Q: A phenylalanine sits in a loop near the end of this target, a DUF1653 domain-containing protein from Clostridium pasteurianum. The target's sequence is: MYRYYRHFKGNWYVVRSIGRDTDTIKSKVAYQTLYSNTEKNIKEGDEFYRDYDEFIVETDKEKYPNAEQKYRFMNVEELKKQLGEERVKEMVNNELFGGR

The starting binder, a nanobody, is: QVQLVESGGGSVQAGGSLRLSCAASGTGIRILAAGWFRQAPGKEREGVAALFPELGMTYYADSVKGRFTVSLDNAKNTVYLQMNSLKPEDTALYYCAALIEIRLSSGGVKHYVYWGQGTQVTVSA

Co-folded model of the target and the binder:
Amino acid sequence: MYRYYRHFKGNWYVVRSIGRDTDTIKSKVAYQTLYSNTEKNIKEGDEFYRDYDEFIVETDKEKYPNAEQKYRFMNVEELKKQLGEERVKEMVNNELFGGR
Amino acid sequence: QVQLVESGGGSVQAGGSLRLSCAASGTGIRILAAGWFRQAPGKEREGVAALFPELGMTYYADSVKGRFTVSLDNAKNTVYLQMNSLKPEDTALYYCAALIEIRLSSGGVKHYVYWGQGTQVTVSA
């Protein structure tokens, strides 16, 4: 299982776990940033929670026509299938380590 | 507190070899991925080589393919860059970066990207 996900804007995350809310029984995704963003007060390593249903939604191509990936969050294997291995290598190398 | 410490840089004649090391310090840590980057004076930093074991990926810049090899020793928490057939254009400050898994005393784990301070490589004609 691949735990590393790319948001369509080029930010990377690691998924820590997927669990169920005890009240609603709906699945929640716990994930952690691999980047910092001072303007949004995000520090590398910050942990976030999101409903699974919201995590798996498609990218709004009308609002974001230049987005490369079909889904708002995609793991590396999904990205390879959609964009090819060489493009994904560029993304990982440039975005996970570089530019921060 | 995790630190990445590079070593192995220095001066060498063209055609020579050097091995860079990047050791991750700290307790309860594991290197999940690592990369080497370089910056020559007046140029932008560029990726040289990277290893992503859980992603099944290894990256090399075209300029170093066949000459450089990146590797990871999990037992020592150390990343290596073996540089063979060095050329004057390989002269640069070399940085390592690593994705580190840290096991917390509370029982959870966290993931962070760390950078080293760099080690100079100088290749003379």

How do they meet?

A: Numbering sequentially along each chain, that phenylalanine is the target's Phe97, contacted by the binder's framework and CDR3. CDR2 lies against the target's helices and Tyr4, while CDR3 also reaches its strands. All structures and binding effects here are computed and would need experimental confirmation. Each trial edits the baseline, the best binder so far.

Q: The first trial changes Ser106 to Pro, at a CDR3 position with no steady target contact. Is that positive, negative or null for predicted affinity?

A: Null, most likely. Proline makes no steady contact either, and the baseline stays.

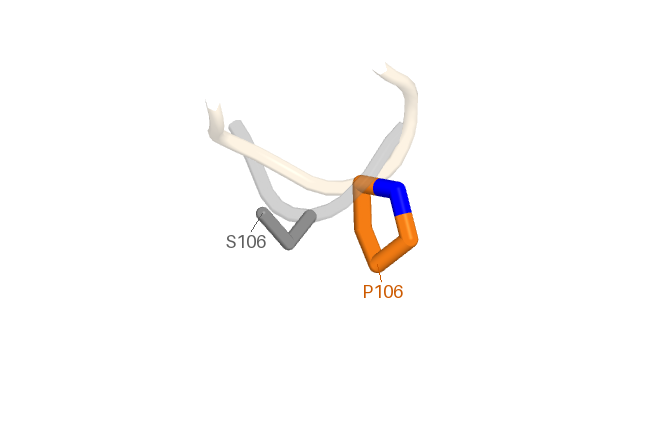
Ser106 to Pro, with no target residue near enough to draw; close-ups show old side chains gray, new ones orange and target residues blue. Dashes in these pictures mark polar contacts in a single prediction; some don't hold up in repeat predictions, and the text doesn't count them.

Q: Next is Leu55 to Ile in CDR2. Leucine rests on the target's Tyr4 and Val76, with a backbone hydrogen bond to Lys80. Is the variant predicted to bind worse?

A: No, far better, and it becomes the baseline. Isoleucine keeps those contacts, while the binder's Met57 moves toward the target's Val92. The contacts don't explain so large a gain.

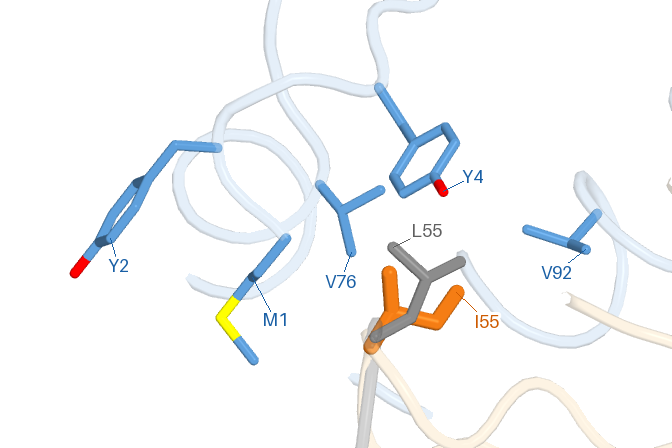
Leu55 to Ile, with target Tyr4, Val76 and Val92.

Q: Take Glu54 to Asp with Val109 to Tyr. Glu54 forms a salt bridge with the target's Arg3 and hydrogen bonds with Met1 and Tyr4; Val109's backbone bonds to Arg16. Is modelled binding stronger or weaker?

A: Much weaker. The pose shifts, and although Tyr109 keeps the backbone bond, Asp54 loses its polar contacts. It may be too short, but neither edit is tested alone.

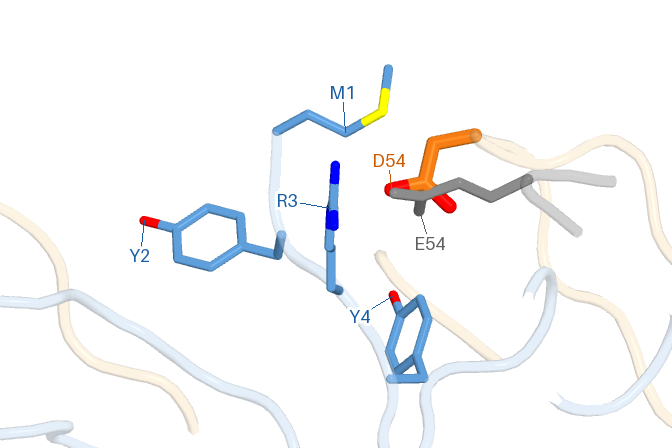
Glu54 to Asp, with target Met1, Arg3 and Tyr4.

Q: What's the predicted verdict on Glu54 to Gln with Ile55 to Leu, changing that Arg3 partner and the residue against the target's Tyr4 and Val76?

A: Indifferent: no real change, so the baseline stays. Gln54 bonds to the backbone of the target's Tyr2, and Leu55 keeps Val76. The salt bridge seems dispensable, and isoleucine's advantage may depend on its neighbors.

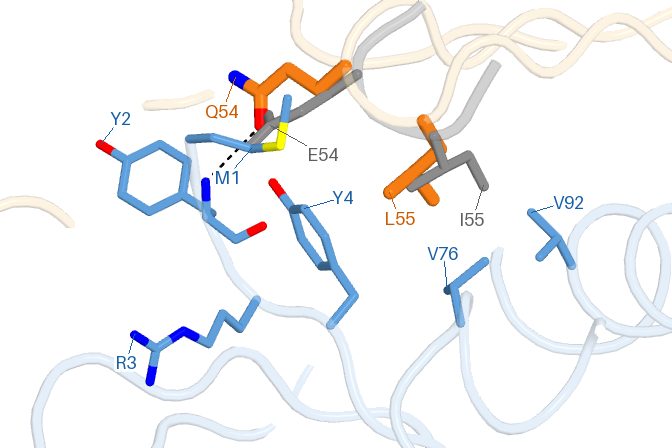
Glu54 to Gln and Ile55 to Leu, with target Tyr2, Arg3, Tyr4 and Val76.

Q: Consider Phe52 to Ser with Leu99 to Arg. Phe52, in CDR2, contacts the target's Tyr4 and Leu96; Leu99, in CDR3, grazes Tyr4, Leu34 and Phe97. Is this worth pursuing?

A: No, predicted binding is far worse, and no reliable pose emerges. Both edits put polar groups against a greasy surface, which probably suits it poorly.

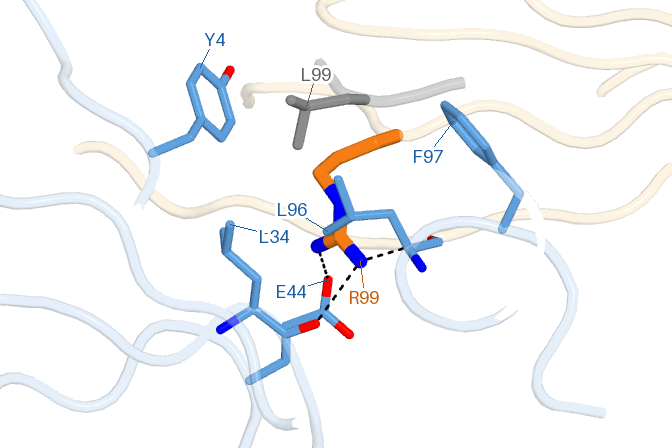
Leu99 to Arg, with target Tyr4, Leu34 and Phe97.

Q: Is Phe52 to Val with Glu54 to Ser expected to enhance or reduce affinity? Both original residues touch the target's Tyr4, besides Leu96 and Arg3 respectively.

A: Expected to reduce it sharply. Val52 keeps Tyr4 but loses Leu96, and Ser54 only brushes the target. Both may simply lack reach.

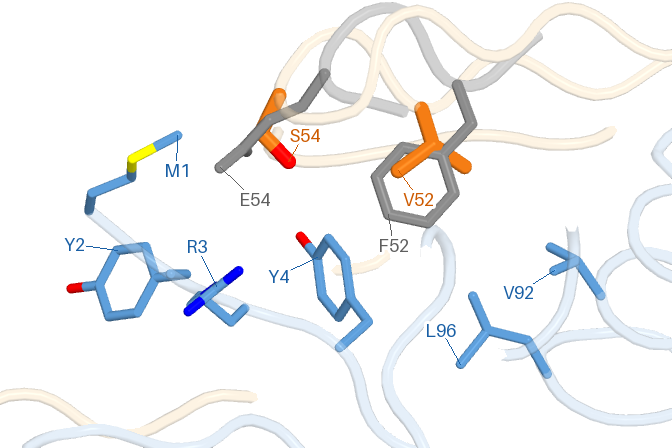
Phe52 to Val and Glu54 to Ser, with target Arg3, Tyr4 and Leu96.

Q: Rate Ala33 to Tyr with Val113 to Phe. Ala33, in CDR1, skims the target's Phe97, and Val113's backbone bonds to Glu44.

A: Strongly negative, most likely. Tyr33 makes little contact, and Phe113 trades the hydrogen bond for packing against the target's Glu44 and Arg100. Either ring might be too bulky.

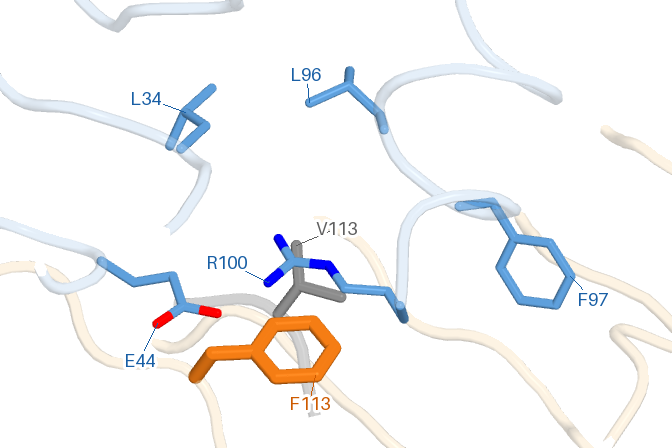
Val113 to Phe, with target Glu44, Phe97 and Arg100.

Q: Now Leu51 to Gly with Val109 to Trp. Leu51 has no steady contact, and Val109 has its backbone bond to the target's Arg16. Is predicted binding worse?

A: No, it's better, and both edits enter the baseline. Trp109 lies against Arg16, a favorable pairing of ring and cation, and its backbone bonds to the target's Gln32. Gly51 hardly touches anything, but the pose shifts: Glu54 loses its salt bridge and Phe52 gains hydrophobic neighbors. Either edit could be responsible.

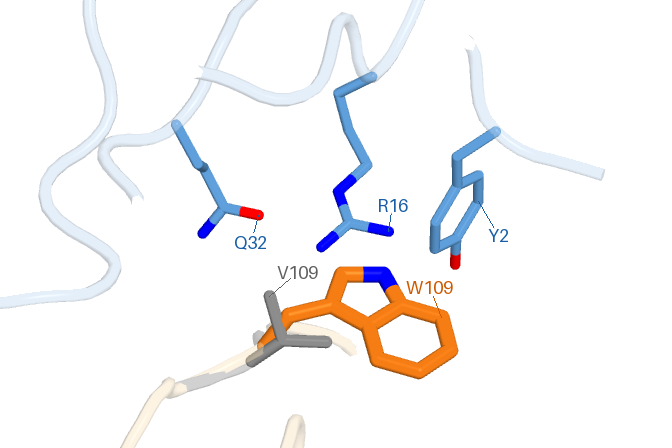
Val109 to Trp, with target Arg16 and Gln32 and the old binder overlaid on the new pose.

Q: Gly56 to Asn replaces a CDR2 residue that just brushes the target's Lys89. Stronger or weaker in the model?

A: Neither; about equal. Asn56 finds no steady partner, and the baseline keeps glycine.

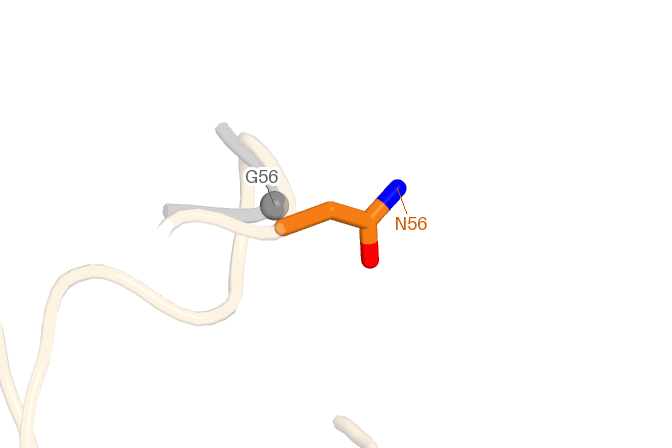
Gly56 to Asn, with no target residue near enough to draw.

Q: What's the predicted verdict on Phe52 to Trp with Gly56 to Arg? Gly56 is peripheral, while Phe52 now sits among the target's Tyr4, Trp12, Leu34, Val76, Val92 and Leu96.

A: Unfavorable: much weaker binding. The pose shifts, Trp52 loses Trp12, Leu34 and Val76, and Arg56 gains little. The larger ring may not fit that pocket.

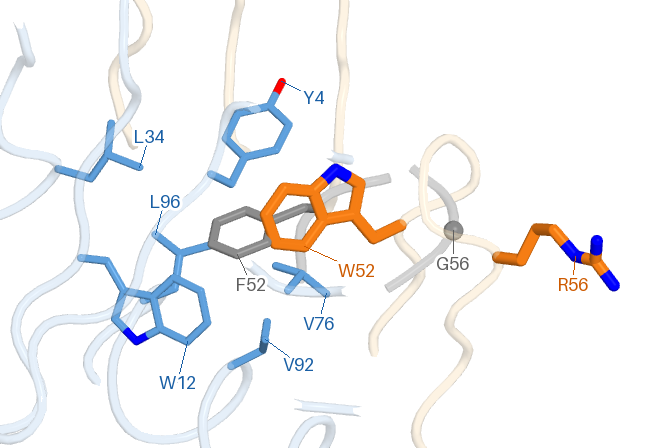
Phe52 to Trp and Gly56 to Arg, with target Tyr4, Trp12, Val92 and Leu96.

Q: Is Phe52 to Trp worth pursuing alongside Met57 to Leu? Phe52 occupies that pocket, and Met57 lies along the target's Val76, Lys80, Val88 and Lys89.

A: No, it's predicted to bind worse. The pose shifts, Trp52 loses the same partners, and Leu57 reaches only Lys89 and Val92. Both may fit less snugly.

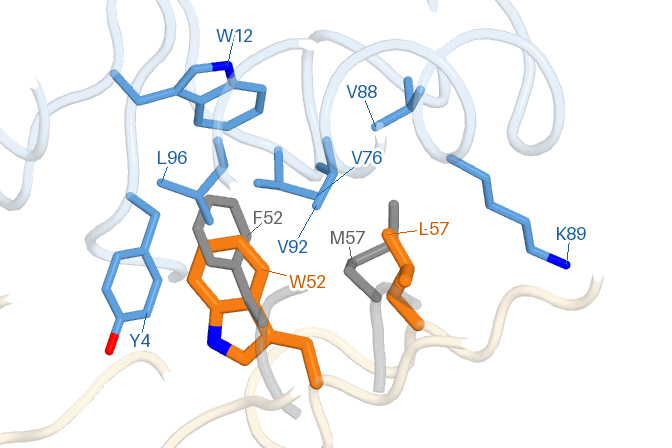
Phe52 to Trp and Met57 to Leu, with target Trp12, Val76, Lys89 and Val92.

Q: Is Phe52 to Val alone, in the same pocket, expected to enhance or reduce affinity?

A: Expected to reduce it greatly, leaving no dependable pose. This isolates position 52 and suggests that a small hydrophobic group cannot fill the space.

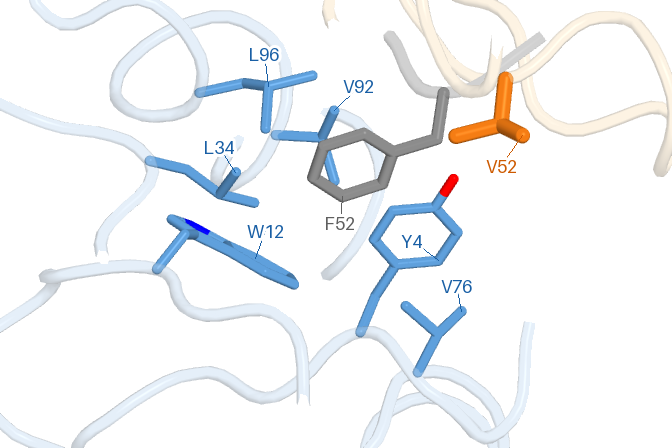
Phe52 to Val, with target Tyr4, Trp12, Val92 and Leu96.

Q: Rate Gly35 to Arg, at a CDR1 position in slight contact with the target's Phe97.

A: Strongly negative, most likely. Arg35 meets Phe97 and bonds to the backbone of the target's Asn93, but the pose shifts and the binder's Leu32 loses its backbone bond to Tyr4. There is probably too little room.

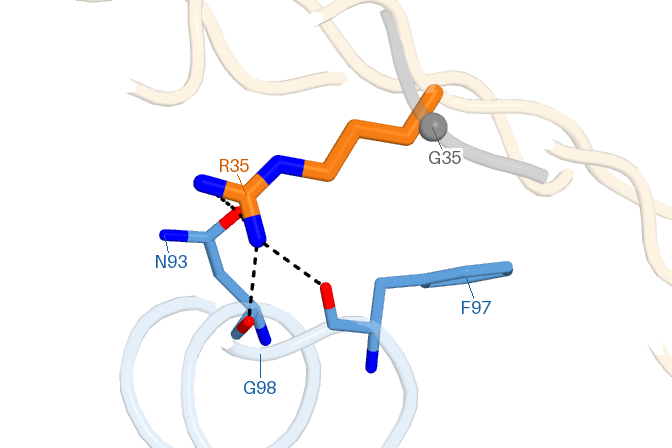
Gly35 to Arg, with target Asn93 and Phe97.

Q: Phe52 to Ile with Trp109 to Gln replaces the pocket ring and the ring on the target's Arg16. Is predicted binding worse?

A: Yes, far worse, with no trustworthy pose. Losing either aromatic surface could account for that.

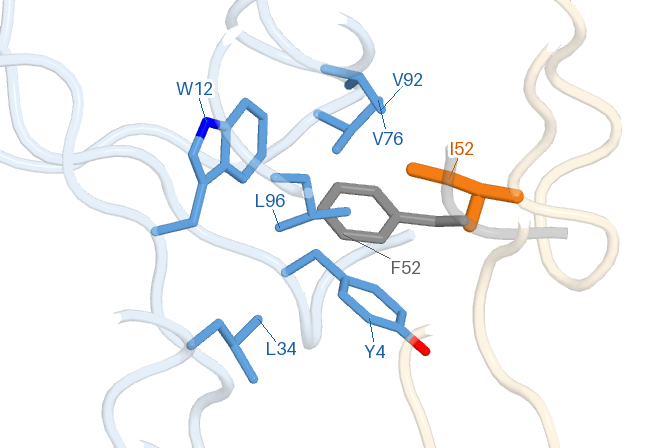
Phe52 to Ile, with target Tyr4, Trp12, Val92 and Leu96.

Q: Phe52 to Trp with Leu99 to Tyr changes the pocket residue and one resting on the target's Leu34. Stronger or weaker in the model?

A: Much weaker, and the pose is too uncertain to read. Trp52 is a suspect, since every variant carrying it falls behind.

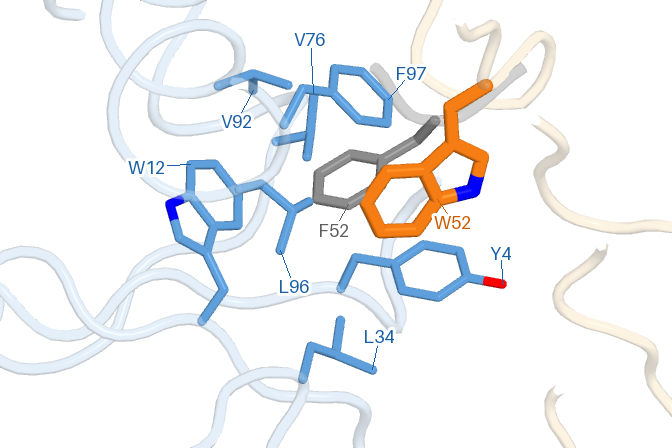
Phe52 to Trp, with target Tyr4, Trp12, Leu34 and Phe97.

Q: What's the predicted verdict on Thr58 to Leu with Leu99 to Tyr? Thr58 grazes the target's Lys89, and Leu99 contacts Leu34.

A: Favorable: much stronger binding, and both edits join the baseline. Leu58 still only grazes Lys89. Tyr99 nestles among the target's Leu34, Glu44, Leu96 and Phe97, hydrogen bonding to the backbones of Leu34 and Leu96. A ring with a polar tip plausibly suits that spot, though neither edit is isolated.

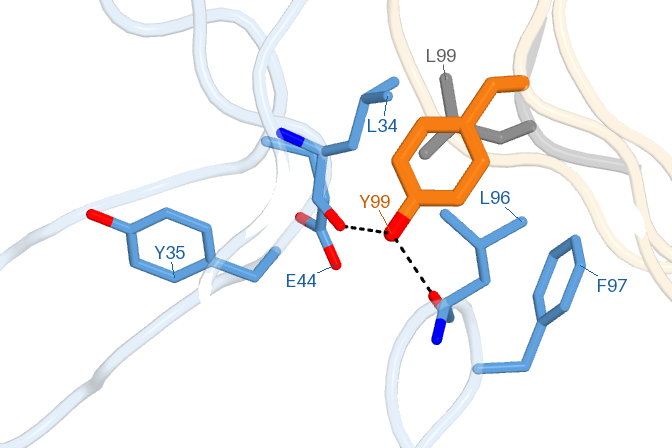
Leu99 to Tyr, with target Leu34, Glu44, Leu96 and Phe97.

Q: Which design is best overall?

A: That one, with a confidently modelled interface and far better predicted binding than the start. It carries Gly51, Ile55, Leu58, Tyr99 and Trp109: QVQLVESGGGSVQAGGSLRLSCAASGTGIRILAAGWFRQAPGKEREGVAAGFPEIGMLYYADSVKGRFTVSLDNAKNTVYLQMNSLKPEDTALYYCAAYIEIRLSSGGWKHYVYWGQGTQVTVSA

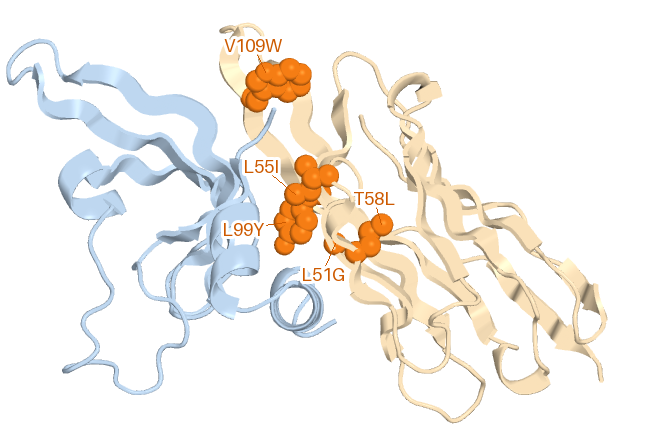
The final complex, target pale blue and binder pale orange, with side chains that differ from the start as orange spheres.

Q: What does this target want from a binder?

A: The predictions favor phenylalanine at binder position 52, in the pocket between the target's Tyr4 and its helices, with hydrophobic Ile55 and Met57 alongside. They favor Tyr99 near the target's Phe97 and Trp109 against its Arg16, though each arrives with a second edit. Position 54 seems to suit a long polar side chain, not necessarily charged.

They disfavor replacing Phe52 with anything tried, smaller or larger, and putting arginine at 35. More tentatively, from paired edits, avoid shortening 54, arginine at 99, and rings at 33 and 113 together.